The target is an HTH merR-type domain-containing protein.

Target sequence: MANQQTSQRYSISHFAQLVGLSIDTLRYYEKEGLITPARNQQNQRVYTEKDRNWLAFILRLKQTGMPINEIKIYTKLRYQGEETVHERLELLYHQQEALEKQRQEIDDHLLFLAEKIKIYKKMIDME

Starting minibinder sequence: NVMTLDEARALRRAMTEDEFIQFLYAYLEAVYDSGVFGSDDEYDAMYDAILEATGLTEEEFAANQ

Here is the predicted structure of the unmutated complex.
């Protein structure tokens, strides 16, 4: 696949429709430093396929439950270049550990429910 | 054809917060698409003025996406 698609340019309104967000959310993300579109000579925002790919990644991080402040740090580090790969990796490890902890909690809840369900099933069978 | 701040305040009082937020999403998109503002800075200034006049924070307004 060639990179010809990276030359496609979008207004904020068109980009919002493409990624399933609102203009409001894109303005908010820009103010928070999560995405920084270029401006054309008319001082209008211009988004590219690179911005679309970056936004897709950020939305994935958000879906894992990563706090917005950590995503902001990750974004700053990414714009500093390859010298920050270790710091970025540490943020991802931190989120992975948080998810593993949440998985353990869910497993504990399921174990508790399974024991309670077993008791009630026995009560029904005695009727 | 952009509504005045007084009109925005009146609409805010006439609706529930949820109704107003949904109206404002549609309204602000339509204003952008109309091309009435030549630059996004002018659009942003109108946007920010409406939120301030109607008591909405950007976080409250944008976080429901």
């Amino acid at each position: 696949m060639a990179n010809q698609q990276t030359s496609q340019r979008y207004s904020i309104s068109h980009f919002a429709q493409l990624v399933g967000l609102s203009i409001d959310t894109l303005r908010y993300y820009e103010k928070e430093g999560l995405i920084t579109p270029a401006r054309n000579q008319q001082n209008q925002r211009v988004y590219t396929e690179k911005d679309r790919n970056w936004l897709a990644f950020i939305l994935r991080l958000k879906q894992t439950g990563m706090p917005i402040n950590e995503i902001k740090i990750y974004t700053k580090l990414r714009y500093q270049g390859e010298e920050t790969v270790h710091e970025r990796l540490e943020l991802l490890y931190h989120q992975q550990e948080a998810l593993e902890k949440q998985r353990q909690e869910i497993d504990d809840h399921l174990l508790f429910l399974a024991e309670k369900i077993k008791i009630y099933k026995k009560m029904i069978d005695m009727e | 054809n952009v509504m005045t701040l007084d009109e925005a305040r009146a609409l805010r009082r006439a609706m529930t917060e949820d109704e107003f937020i949904q109206f404002l999403y549609a309204y602000l998109e339509a204003v952008y698409d109309s091309g009435v503002f030549g630059s996004d800075d002018e659009y942003d200034a109108m946007y920010d003025a409406i939120l301030e006049a109607t008591g909405l924070t950007e976080e409250e307004f944008a976080a429901n996406q």

All structures and outcomes here are model predictions, and none has been checked by experiment.

## Candidate 1: position 28

L to P at position 28 gives a poorer predicted binder than the starting design. The leucine sits in the binder's second helix and only grazes target D24. With proline there, the model cannot place the binder with confidence, so there are no new contacts to compare. Proline lacks the backbone NH that a helix uses for hydrogen bonding, which makes a disturbed helix a likelier cause than the loss of so marginal a contact. The starting design remains the incumbent, the best so far.

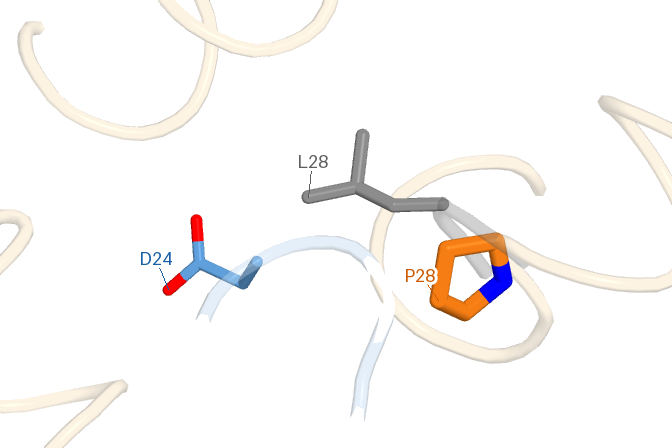
L to P at binder position 28, with the old side chain in gray, the new one in orange and target D24 in blue. In every panel, a dashed line is a polar contact in that particular model; the description keeps to bonds found in a majority of the models.

## Candidate 2: position 47

With Y to F at position 47, computed binding is about the same. The tyrosine, in the binder's third helix, lies against target D24 and R27 and makes a hydrogen bond to D24. Phenylalanine keeps the packing but has no hydroxyl for the bond, and elsewhere binder Y25 comes into contact with target S22. The hydrogen bond seems to add little, perhaps because water can serve the aspartate about as well. The replacement is not kept.

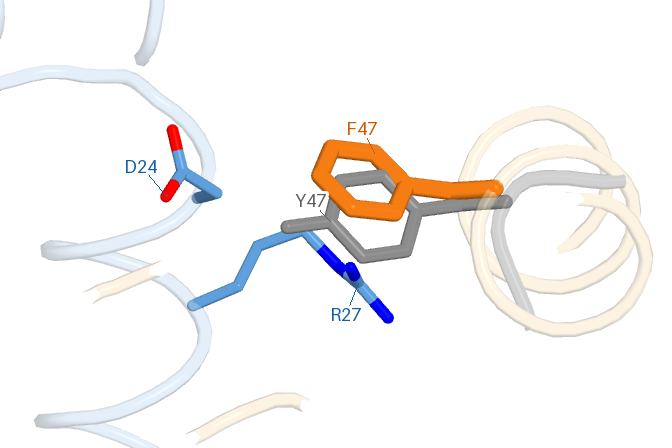
Y to F at binder position 47, beside target D24 and R27.

## Candidate 3: position 44

D to P at position 44 brings a large predicted loss. From the third helix, the aspartate rests against target R27 and forms salt bridges with both R27 and R45. The proline variant yields no reliable arrangement of the complex. It removes a negative charge from between two arginines and also puts a helix breaker into a helix that faces the target. Either could account for the loss, and this candidate cannot separate them. The incumbent stands.

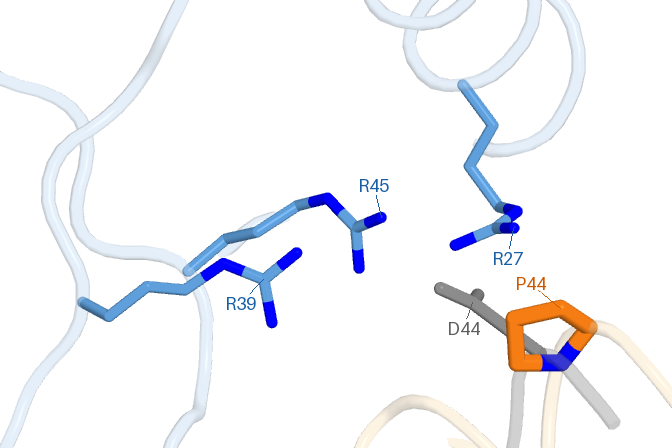
D to P at binder position 44, with target R27, R39 and R45.

## Candidate 4: position 41

Computed binding goes down with D to G at position 41. Near the start of the third helix, the aspartate makes a salt bridge to target R39 and a hydrogen bond to target N43. Glycine has no side chain to supply either, and the binder's placement becomes uncertain. The missing polar contacts are a plausible cause, though glycine's flexibility may also loosen the helix. The binder keeps D41.

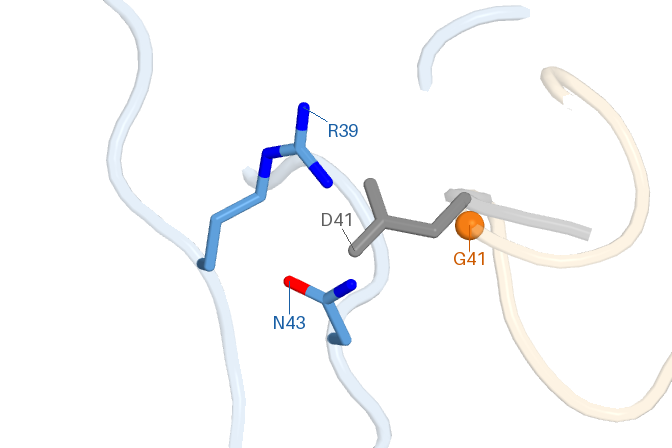
D to G at binder position 41, near target R39 and N43.

## Candidate 5: position 28

L to S at position 28 makes a better predicted binder. Where leucine brushes target D24, serine lightly touches I23 and D24, so neither forms much of an interface itself. The clearer change is at the binder's C-terminus, where Q65 gains packing against target L21 and a hydrogen bond to the backbone of target S22.

A small polar side chain may let the binder settle more comfortably on this surface, without the backbone strain expected from proline at the same position. The link to Q65 is indirect, so this remains an inference. The S28 variant becomes the incumbent.

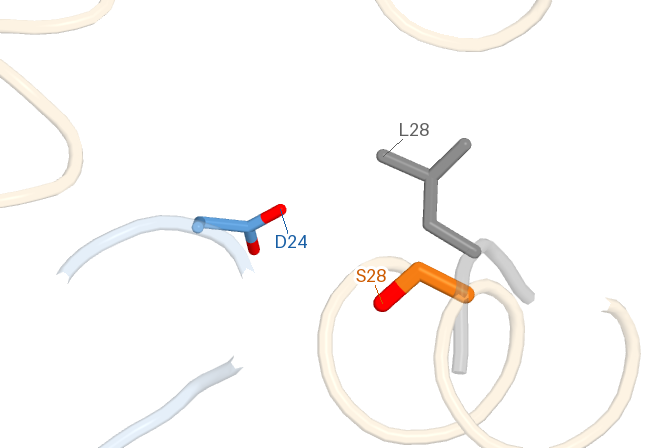
L to S at binder position 28, shown with target D24.

## Candidate 6: position 4

T to S at position 4 leaves computed binding essentially unchanged. This residue lies in a loop near the binder's N-terminus, and neither side chain holds a lasting contact with the target. Removing a methyl group away from the interface would be expected to matter little. The incumbent retains T4.

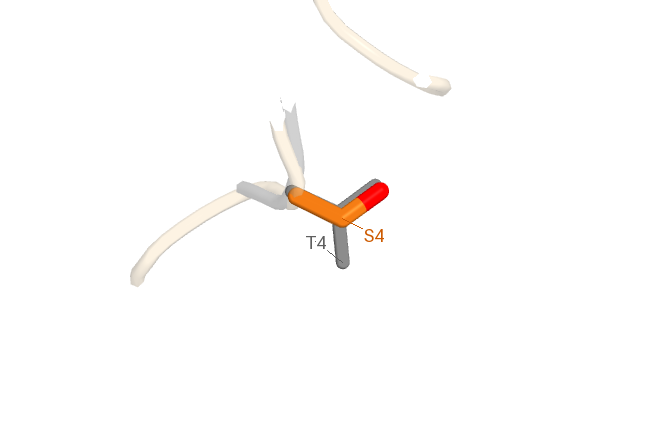
T to S at binder position 4, with no target residue near enough to be drawn.

## Candidate 7: position 39

A predicted gain follows from S to D at position 39. In the loop leading into the third helix, serine simply rests against target N43. Aspartate keeps that contact and adds a hydrogen bond to N43, while neighbouring binder D40 stops packing against target R45 but retains its salt bridge.

The added hydrogen bond probably contributes, since a carboxylate is a good acceptor. Extra negative charge may also suit a stretch of the target that carries R39 and R45. D39 joins S28 in the incumbent.

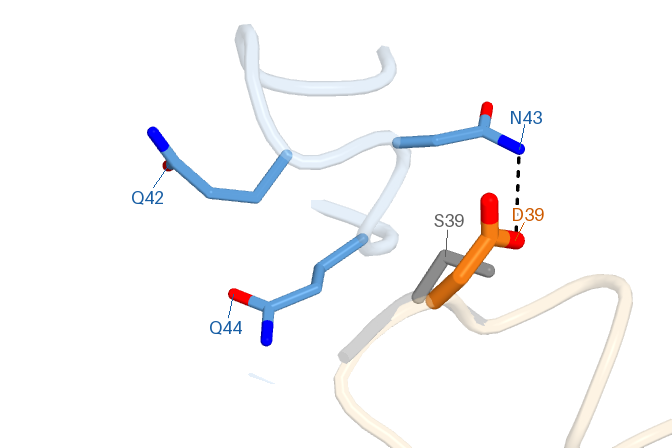
S to D at binder position 39, alongside target Q42, N43 and Q44.

## Candidate 8: position 44

D to E at position 44 sends computed binding sharply down. The aspartate bridges target R27 and R45, whereas the glutamate variant gives no trustworthy model from which to read contacts. The charge is the same, and glutamate is normally comfortable in a helix, so the extra methylene is the likely problem: it may carry the carboxylate past the spot where both arginines can reach it. Together with the proline result, this suggests that the site depends on the particular geometry of aspartate. Binder D44 stays.

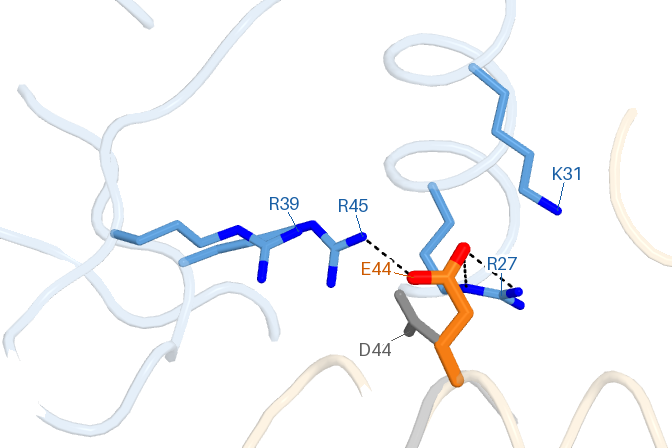
D to E at binder position 44, among target R27, K31, R39 and R45.

## Candidate 9: position 40

The candidate with D to E at position 40 is a poorer predicted binder. At the start of the third helix, the aspartate makes a backbone-to-backbone hydrogen bond with target N43 and lies against Q44. It also engages target R45 through a salt bridge and a hydrogen bond to that residue's backbone.

Glutamate preserves all of this and adds packing against R45, while binder Y43 gains contact with target R27. The contacts therefore do not explain the loss. One possibility is that the longer, more flexible side chain costs more to hold in place. The incumbent is unchanged.

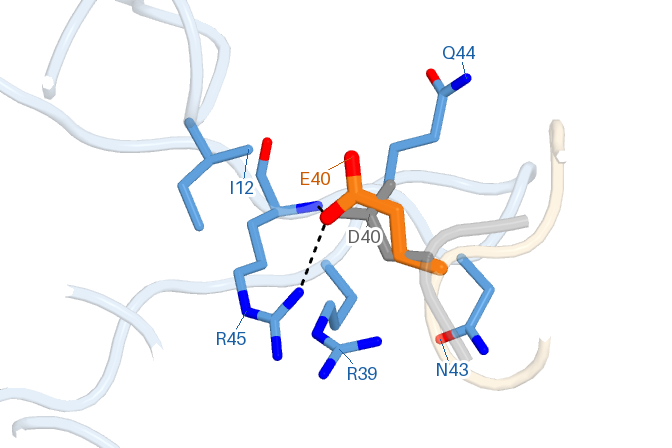
D to E at binder position 40, with target I12, R39, N43, Q44 and R45.

## Candidate 10: position 58

With E to L at position 58, computed binding goes up. In the incumbent, this fourth-helix glutamate forms salt bridges with target R27 and K31 and leans on Y28 and K31. Leucine gives up the bridges and fits against target D24, R27 and Y28. Binder D48 also loses its salt bridge to target K31.

The ring of Y28 and the hydrocarbon stem of R27 offer a partly nonpolar surface, and covering it may be worth more than ion pairs that compete with water. Charged target residues do not always call for a charged partner. L58 is carried forward with S28 and D39.

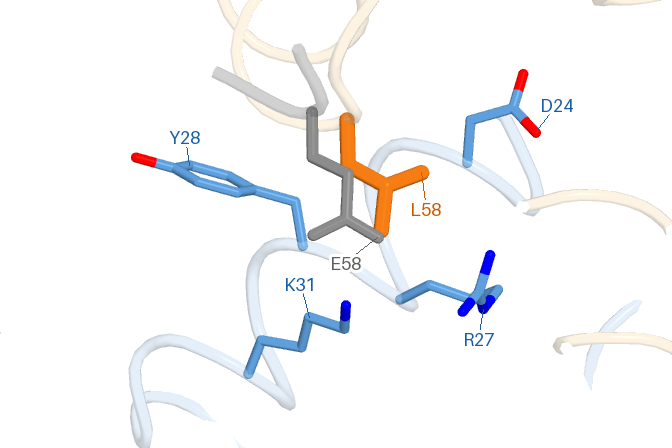
E to L at binder position 58, facing target D24, R27, Y28 and K31.

## Candidate 11: position 47

Y to V at position 47 produces no clear predicted gain or loss. The tyrosine lies against target D24 and hydrogen bonds to it, while the much shorter valine scarcely reaches D24 or R27. Phenylalanine has already suggested that the hydroxyl is dispensable, and in this incumbent the ring appears to be as well. A residue can look well connected in a model yet contribute little. Binder Y47 is retained.

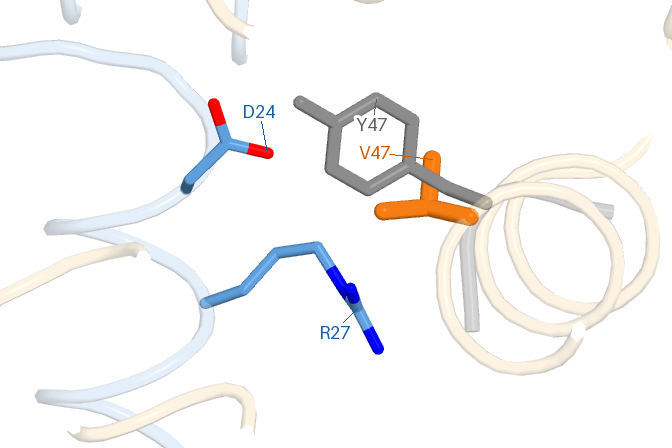
Y to V at binder position 47, next to target D24 and R27.

## Candidate 12: position 43

Computed binding holds about level with Y to F at position 43. Both rings reach from the third helix to sit against target I23. Isoleucine offers a purely nonpolar side chain, so the tyrosine hydroxyl probably has little part in this contact. The incumbent keeps its tyrosine.

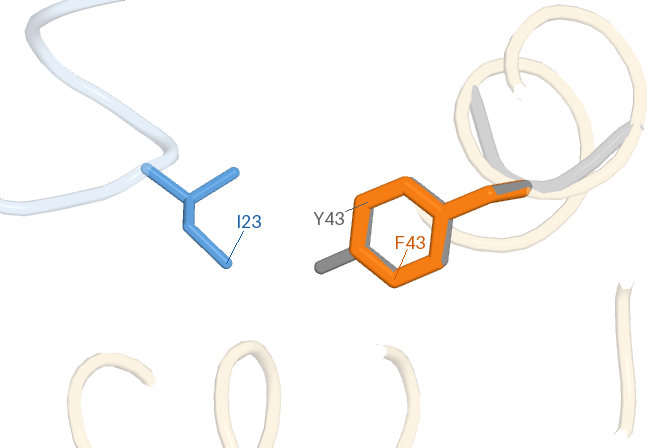
Y to F at binder position 43, with target I23.

## Candidate 13: position 41

D to G at position 41, now made in the binder carrying S28, D39 and L58, is again a predicted loss. This time the contacts can be read: the salt bridge to target R39 and the hydrogen bond to target N43 are gone, and glycine makes only a glancing contact with N43. The same outcome in two backgrounds supports a role for the aspartate that the adjacent binder D39 does not take over. The replacement is dropped.

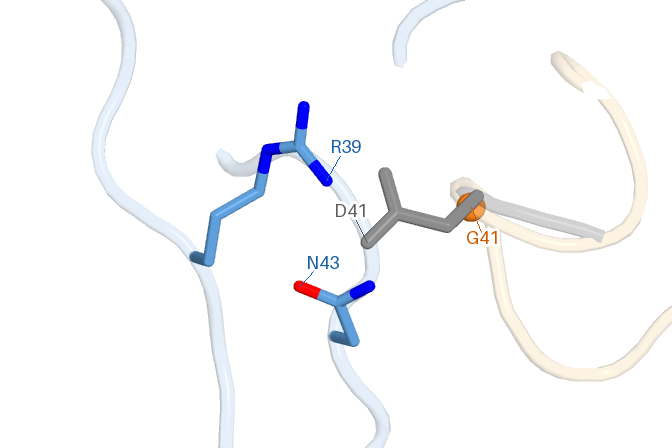
D to G at binder position 41, shown with target R39 and N43.

## Candidate 14: position 61

F to A at position 61 gives a predicted binder on a par with the incumbent. In the fourth helix, alanine still touches target D24 as phenylalanine does, and binder E29 picks up packing against target Q17. A large nonpolar ring may gain little from lying beside an aspartate, or the new contact may offset its removal. The binder keeps F61.

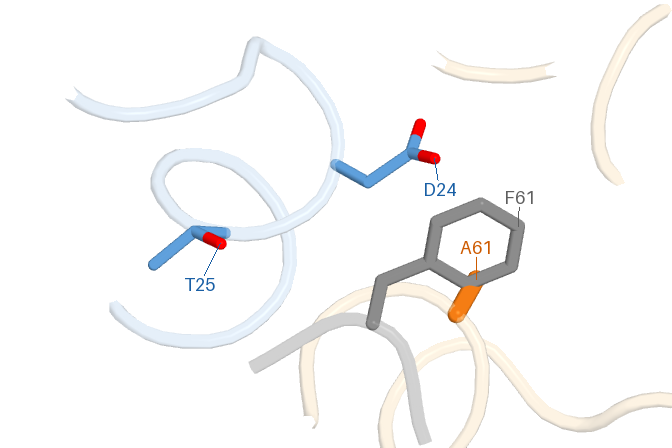
F to A at binder position 61, near target D24 and T25.

## Candidate 15: position 43

Y to I at position 43 lowers computed binding. Tyrosine rests on target I23, but isoleucine finds no persistent target contact, and binder Y32 also loses its packing against target S13. Since phenylalanine is tolerated here, hydrophobic character alone seems insufficient. The position probably needs the reach or flat shape of an aromatic ring, which the shorter, branched isoleucine lacks. Binder Y43 stays.

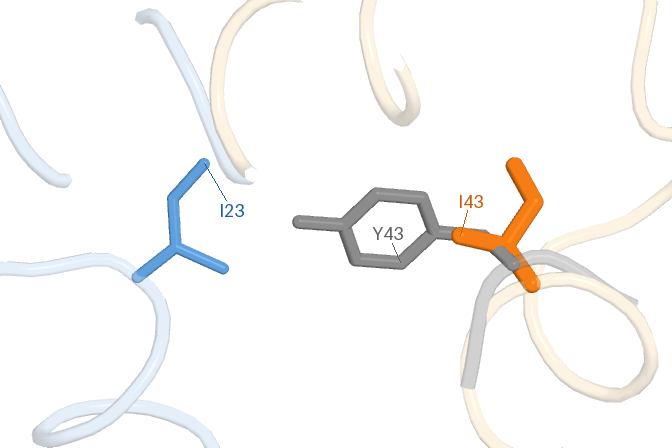
Y to I at binder position 43, beside target I23.

## Candidate 16: position 62

A to L at position 62 results in a poorer predicted binder. The alanine, in the fourth helix, sits against target Y28. Leucine keeps that contact and extends to target Y29, so lost contacts cannot account for the outcome. Its bulk may instead hinder the close approach of the helix that a methyl group allows. The replacement is not carried forward.

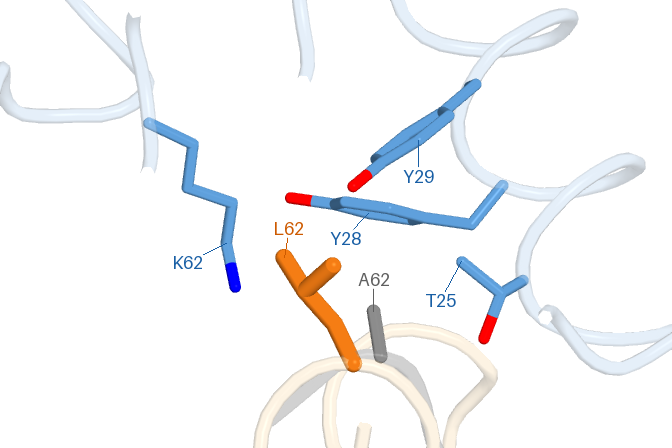
A to L at binder position 62, with target T25, Y28, Y29 and K62.

## The final incumbent

The best-ranked design in the series is candidate 10, which combines L to S at position 28, S to D at position 39 and E to L at position 58. It is a far better predicted binder than the starting design, and its interface is modelled with confidence.

Final sequence: NVMTLDEARALRRAMTEDEFIQFLYAYSEAVYDSGVFGDDDEYDAMYDAILEATGLTLEEFAANQ

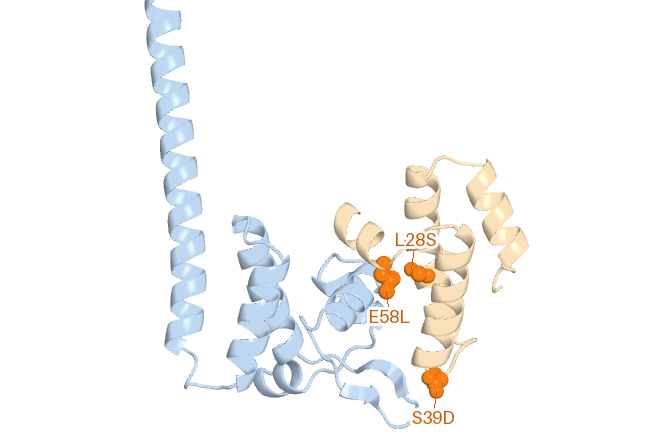
The whole final complex, with the target in pale blue, the binder in pale orange and the side chains that differ from the start as orange spheres.

## What the predictions favor

The predictions favor a cluster of aspartates in and just before the binder's third helix, facing target R27, R39, N43 and R45. Binder D44, which pairs with target R27 and R45, is the most sensitive position tried. Binder D40 engages the target from N43 to R45, binder D41 pairs with target R39, and binder D39 adds a hydrogen bond to target N43. Length appears to matter along with charge, since glutamate is a predicted loss at both 40 and 44.

Around this cluster, the preferred binder side chains are an aromatic ring at 43 against target I23, leucine at 58 against target D24, R27 and Y28, a small alanine at 62 against target Y28, and serine at 28. Binder Y32, D33, D48, E59 and Q65 also contact the target in the final model, but they are never varied, so their preferences are unknown. Positions 47 and 61 accept smaller side chains with little change in computed binding, and position 4 accepts serine.

The predictions argue against proline at the helical positions 28 and 44, glycine at 41, a longer acid at 40 or 44, isoleucine in place of the ring at 43, and the bulk of leucine at 62.